Designing a minibinder against a DUF302 domain-containing protein

The surface this binder covers is the exposed face of one helix, with a neighboring loop and strand, on a DUF302 domain-containing protein from Pseudomonadota. The binder has 63 residues and meets the target with the second and third of its three helices. All structures here are computed models, and the binding outcomes are predictions drawn from them, not measurements.

Target sequence: MNPIKSLLCAALLAACIPAHAHETHPRTAVTTAPTHTVESRYSFAQTVQRLHAAITERGMTVFAVIDHQAAAQKDGLSMQPATVIVFGTPKAGTPLMVKDPAFALQLPLRVLVTETDGKVQVVYPSTRALIQNSRIDYADVENTLAKAETLIRNTVTQ

Starting binder: MFEELMRELEELERKRENADKNTGLNAYYPELAKIMIRARKLPPEEQERLEKAMAEFVDKMSQ

Predicted complex (target, then binder):
């Protein structure tokens, strides 16, 4: 019988995906928001818990903890552990949103904890990326939002 | 103080065992944060033991 292996079928299908790249992309549209990626010295669960505690200890509010893996599991889907902590404080954020109402899209802050191949990584936007294309100056945030970068890094590496 | 914090963590474990499994981790993170903040006053070895126990609890609840 035809032993046409799955390899043959895979080769035929590979050409379909990129052939429809005729959508026009506004290239790069300053969507290049660099992120920090930091390897945690702690387990996934410890990393999430330590970040939550560090954020709370600094008087910030945790607005949400989004467990993507648990959400996927409820739909019968598999994925790696991935949890997003959504956090901030109205004291820091409100003056910024008054200055530039569209900046509300960039708040509150978010930090991702994920684990692949035994490595726990912590991912978050840089402060400069958050204010890019806004009316917010770095001086407006250097003692507030920018401090969160240092807090996150120290919490997971020290 | 270590024993007190461990008893509080054990109480959270009992509360979780009696709770609807749909409660989720968000219900427990604030209490875990309070325990961890207080644990900052413990000797380093006891802090580490407490944090390990908390991590095991969180892993158990997330499964």

Mutations are always in the binder. Each variant is built on the running best, initially the starting binder, and compared with it.

With alanine 33 to tyrosine, the binder's predicted affinity falls sharply. Ala33, on the second helix, lies against the target's Ala53 and Thr56, and the variant finds no reliable binding position. The helices probably sit too close here to admit an aromatic ring.

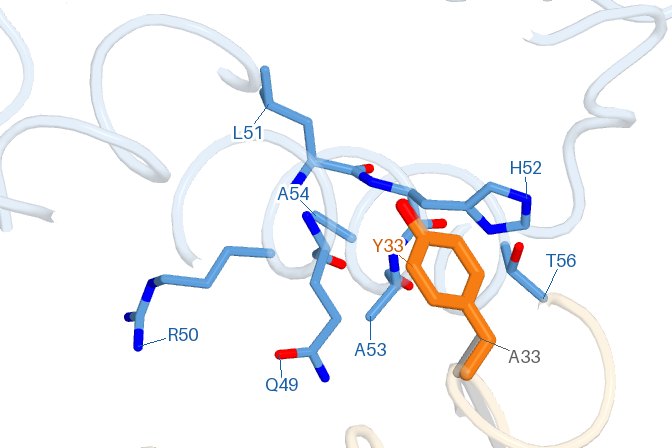
Alanine 33 to tyrosine, overlaid on the earlier pose near the target's His52, Ala53 and Thr56, with the old side chain gray, the new one orange and target residues blue. The close-ups each come from a single predicted structure, whose polar contacts are dashed; the description keeps to bonds found in a majority of the models.

In our computational screen, alanine 55 to asparagine is predicted to strengthen binding greatly. Both side chains rest on the target's Gln46, but now the binder's Val58 reaches Gln46 too, and its Asp59 hydrogen bonds to the target's Ser43 and Gln46. Asparagine seems to settle the third helix against this polar patch. The variant becomes the running best.

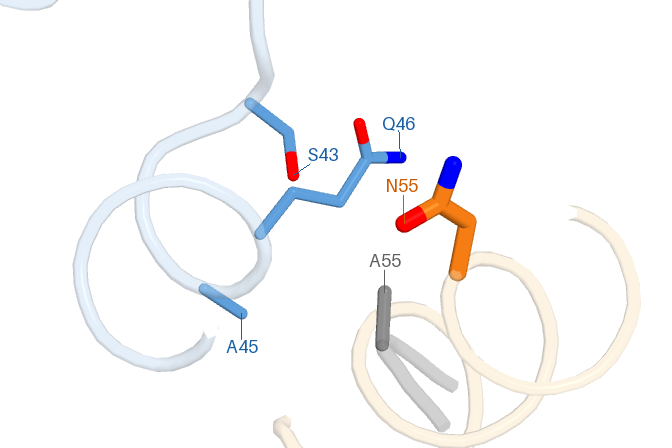
Alanine 55 to asparagine, with the target's Ser43, Ala45 and Gln46.

On changing serine 62 to lysine, binding drops, per the model. Ser62, in the binder's tail, only grazes the target's Ala45, whereas lysine lies across Phe44 and Ala45. A flexible, charged side chain may be a poor partner for these nonpolar residues. Serine stays.

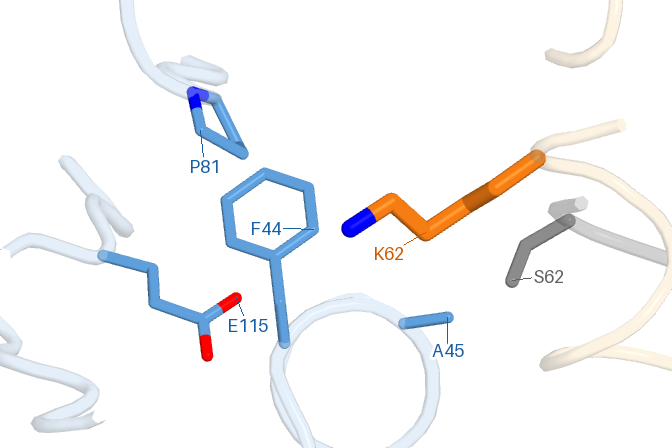
Serine 62 to lysine, with the target's Phe44, Ala45, Pro81 and Glu115.

With asparagine 55 to tyrosine and serine 62 to leucine, modeled affinity falls. Tyr55 keeps the target's Gln46 and adds packing and a hydrogen bond to Arg50, while Leu62 covers Phe44 and Ala45. However, the binder's Glu51 loses its salt bridge to Arg50, and its Arg40 stops packing against the target's Glu57. Tyrosine may compete for Arg50, though either mutation could be responsible. Neither is kept.

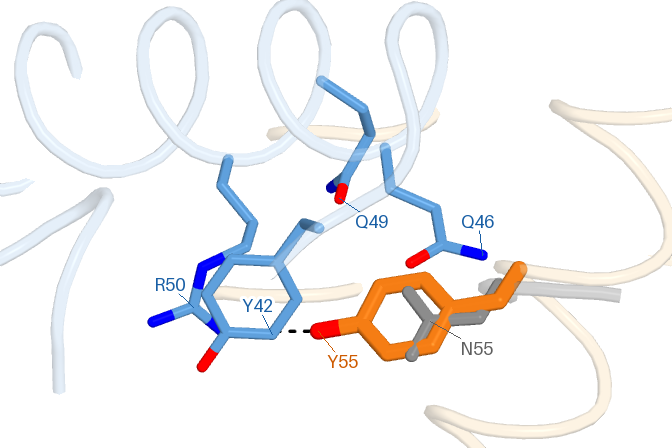
Asparagine 55 to tyrosine, with the target's Tyr42, Gln46, Gln49 and Arg50.

Arginine 40 to glutamate is predicted to weaken binding greatly. Arg40, on the second helix, forms a salt bridge with the target's Glu57. Glutamate would put two negative charges together, which likely explains why the model gives no dependable complex. The mutation is discarded.

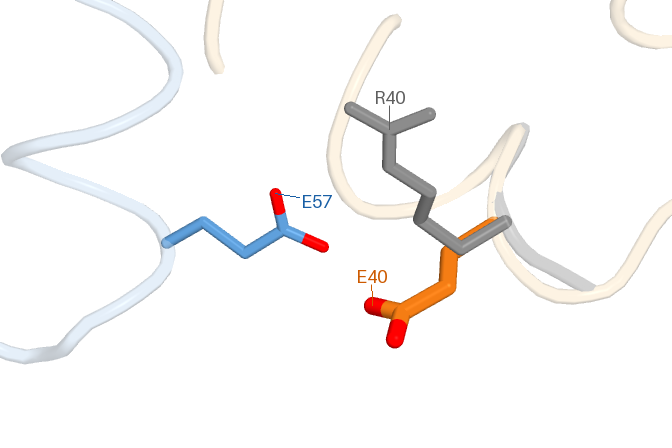
Arginine 40 to glutamate, overlaid on the earlier pose beside the target's Glu57.

When arginine 40 goes to lysine, binding holds steady, per the model. Lysine reproduces both the packing and the salt bridge with the target's Glu57, suggesting that positive charge matters more than the shape of the group carrying it. The running best retains arginine.

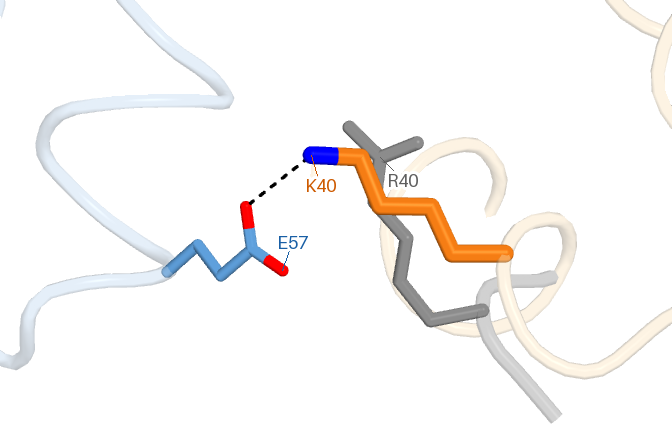
Arginine 40 to lysine, with the target's Glu57.

With tyrosine 29 to asparagine, predicted affinity falls steeply. Tyr29, on the second helix, spans the target's Val48, Gln49, His52 and Val65, while Asn29 offers only a backbone hydrogen bond to Gln49. The binder shifts, bringing its Tyr28 onto the target helix and pulling its Asn26 off Val65 and its Ala33 off Thr56. Asparagine appears too small and polar to anchor this partly hydrophobic site, and is not kept.

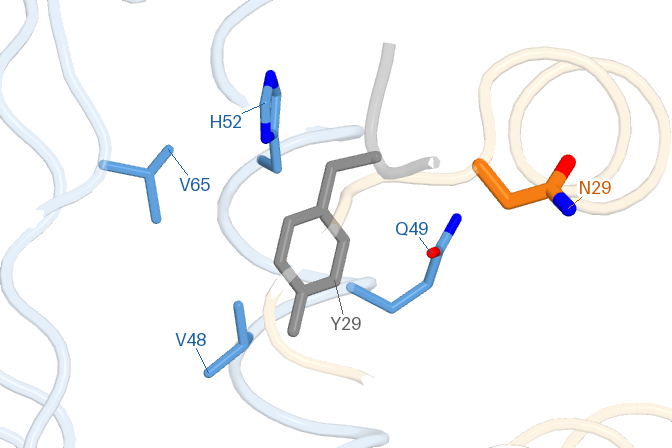
Tyrosine 29 to asparagine, with the target's Val48, Gln49, His52 and Val65.

Together, isoleucine 37 to histidine and valine 58 to tyrosine are predicted to weaken binding greatly. Ile37 lies against the target's Thr56 and Glu57, and Val58 against Ala45, Gln46 and Gln49. With rings at both positions, no convincing bound arrangement emerges. Crowding is plausible, but cannot be assigned to either site. Both are dropped.

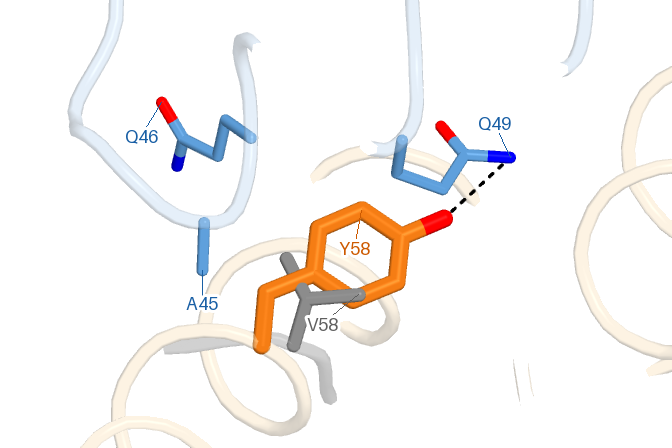
Valine 58 to tyrosine, with the target's Ala45, Gln46 and Gln49.

On changing tyrosine 29 to leucine, binding rises, per the model. Leucine covers the same target residues, Val48, Gln49, His52 and Val65. In addition, the binder's Leu25 now reaches the target's Ala45 and Val48, and its Met36 rests on Arg50. A more compact hydrophobic anchor may let the second helix seat more closely. This becomes the running best.

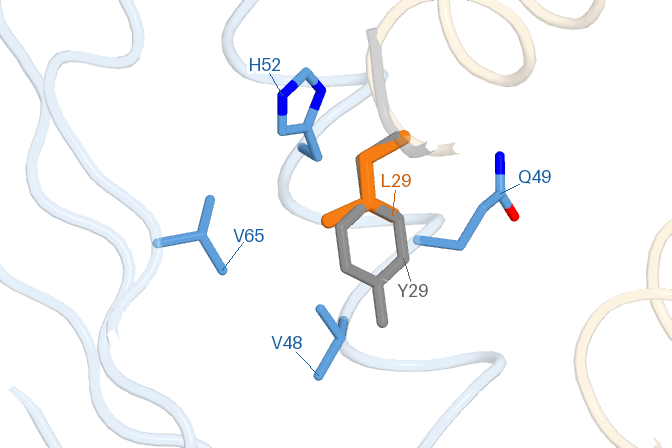
Tyrosine 29 to leucine, with the target's Val48, Gln49, His52 and Val65.

With leucine 29 to methionine and glutamate 51 to aspartate, computed affinity falls sharply. Met29 trades packing on the target's Gln49 for a backbone hydrogen bond, and Asp51 preserves the salt bridge to Arg50. The binder's Met36 gains the target's Gln49, while its Ala33 loses Thr56. These modest changes do not readily explain so large a drop, and neither mutation is carried forward.

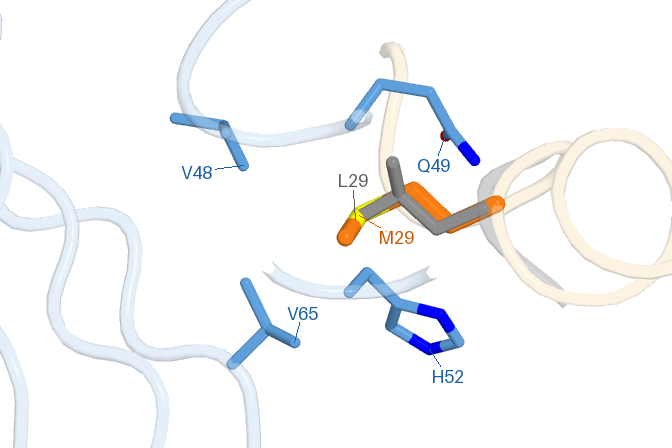
Leucine 29 to methionine, with the target's Val48, Gln49, His52 and Val65.

Arginine 40 to lysine, now alongside Leu29, is predicted to leave binding essentially unchanged. Lysine keeps the salt bridge to the target's Glu57 and adds some packing against it, with no evident benefit. Arginine remains.

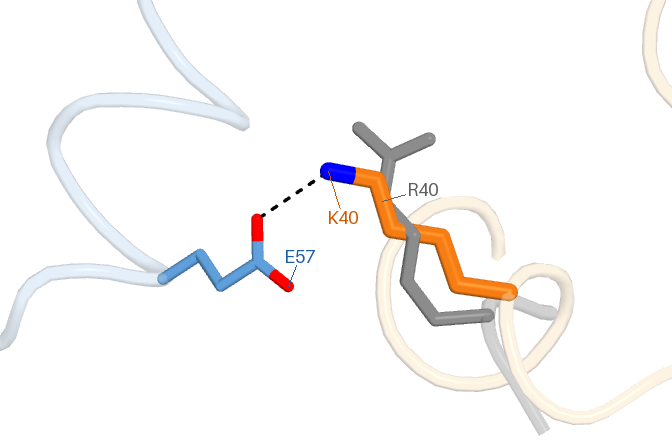
Arginine 40 to lysine in the Leu29 binder, with the target's Glu57.

When glutamine 47 goes to arginine, binding holds steady, per the model. Neither side chain at this third-helix position makes lasting contact with the target, so the added charge presumably has little to act on. The running best is unchanged.

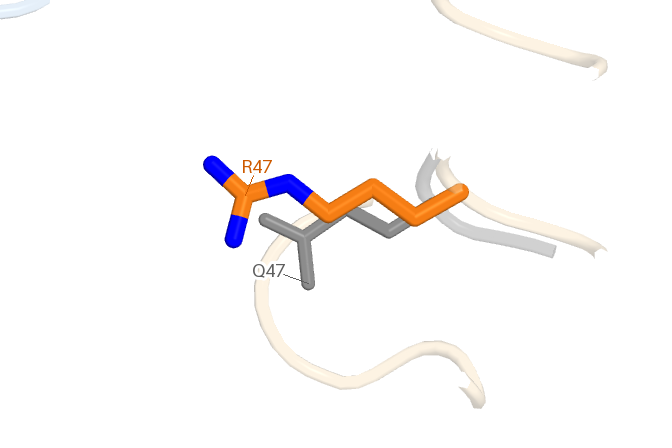
Glutamine 47 to arginine, with no target residue near enough to draw.

With alanine 33 to valine and isoleucine 37 to alanine, predicted affinity falls a long way. Val33 adds the target's His52 to its contacts with Ala53 and Thr56, but Ala37 no longer reaches Thr56 or Glu57, and the binder's Met36 leaves Arg50. Valine may prop the helices apart, alanine may leave a gap, or both. The pair is discarded.

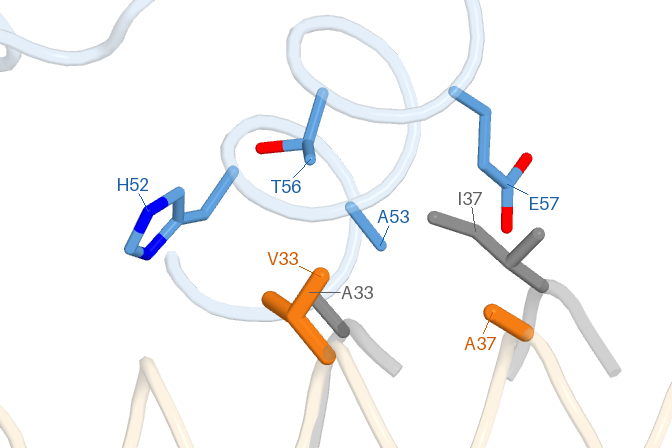
Alanine 33 to valine and isoleucine 37 to alanine, with the target's His52, Ala53, Thr56 and Glu57.

Arginine 16 to phenylalanine with arginine 40 to lysine is predicted to leave binding about the same. Position 16, on the first helix, stays clear of the target, and Lys40 again pairs with the target's Glu57. The binder's Asn26 loses its hydrogen bond to the backbone of the target's Val65 without an apparent net cost. Neither mutation is adopted here.

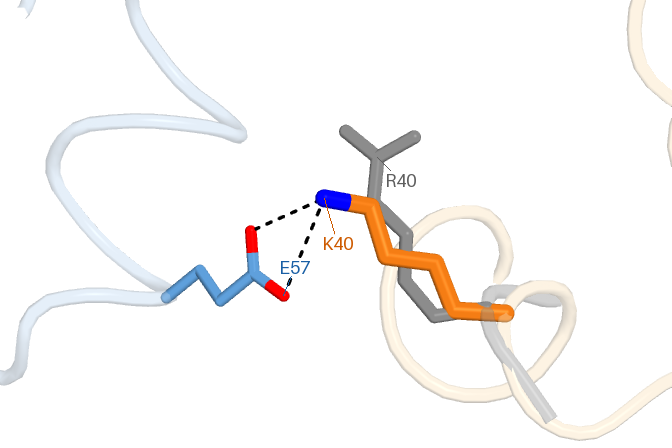
Arginine 40 to lysine in the Phe16 variant, with the target's Glu57.

On changing proline 30 to glutamine, binding drops, per the model. Proline merely brushes the target's His52, whereas glutamine presses against it. The binder's Leu25 moves from the target's Ala45 and Val48 to Val65, and its Asn26 swaps the Val65 hydrogen bond for bonds to His52 and the Val62 backbone. Proline's rigidity may help hold this stretch of the second helix in place, and it stays.

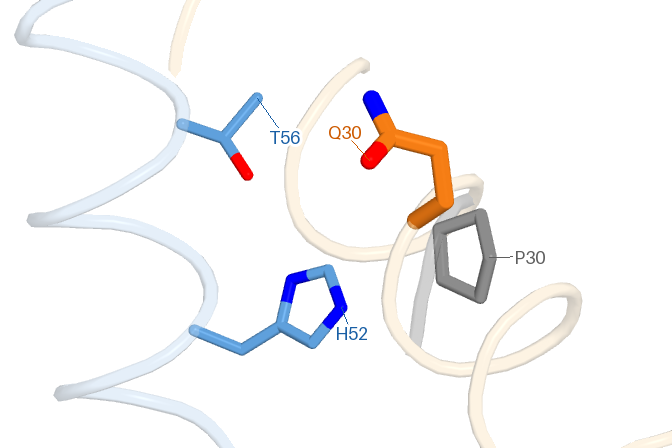
Proline 30 to glutamine, with the target's His52 and Thr56.

With aspartate 59 to valine, modeled affinity falls steeply. Asp59 hydrogen bonds to the target's Ser43 and Gln46, which valine's side chain cannot do, and Val59 has no lasting target contact. The binder's Asn55 picks up a hydrogen bond to Gln46, while its Asn26 loses the one to Val65. Losing the aspartate's polar grip is the likeliest cause, and Asp59 is retained.

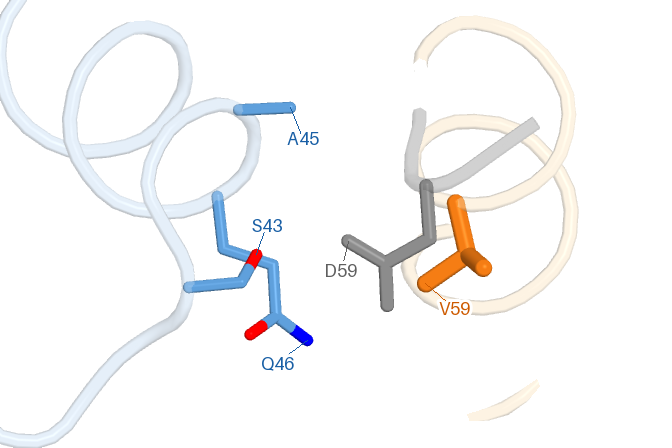
Aspartate 59 to valine, with the target's Ser43, Ala45 and Gln46.

Arginine 40 to lysine with methionine 61 to phenylalanine is predicted to strengthen binding. Lys40 pairs with the target's Glu57 as before, and neither side chain at position 61, on the third helix, steadily touches the target. Lysine alone makes little difference on this background, which points to Phe61 or the combination. The contacts do not explain the gain, though better packing within the binder is possible. Both mutations are kept.

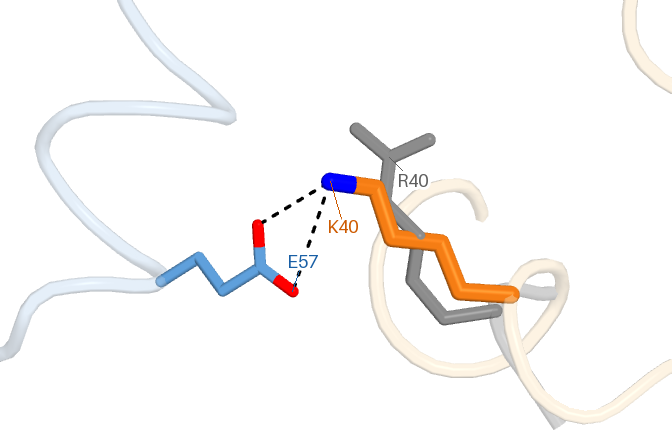
Arginine 40 to lysine in the Phe61 variant, with the target's Glu57.

That variant is the best overall, carrying Leu29, Lys40, Asn55 and Phe61. It is predicted to bind far better than the starting binder, through a confidently modeled interface.

Final binder: MFEELMRELEELERKRENADKNTGLNAYLPELAKIMIRAKKLPPEEQERLEKAMNEFVDKFSQ

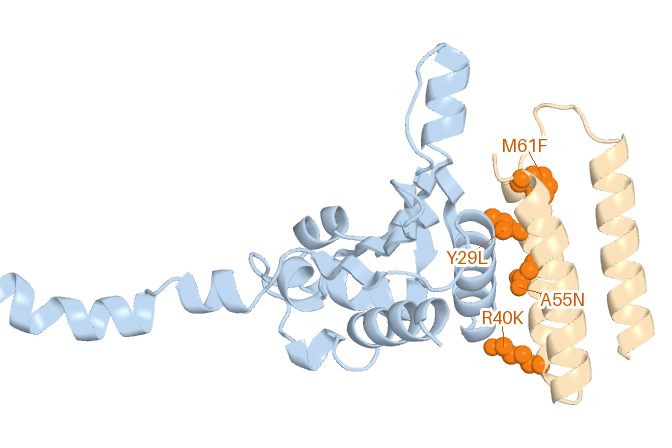
The final complex, with the target pale blue, the binder pale orange and side chains that differ from the start as orange spheres.

Along the binder's second helix, the predictions favor a compact hydrophobic anchor, Leu29, over the target's Val48, Gln49, His52 and Val65, supported by the binder's Leu25 and Pro30. They favor small Ala33 against the target's Ala53 and Thr56, with the binder's Met36 and Ile37 packing nearby, and lysine or arginine at position 40 opposite the target's Glu57. On the third helix they favor Asn55, Val58 and the hydrogen-bonding Asp59 around the target's Ser43, Ala45 and Gln46, with Phe61 a possible indirect help.

The predictions argue against a ring at binder position 33, a small polar residue at 29, a negative charge at 40 and a nonpolar residue at 59. Evidence on positions 37 and 58 comes only from paired mutations and is less certain. Larger side chains at 30 and 62 add contact in variants predicted to bind less well, so extra contact alone is a poor guide on this target.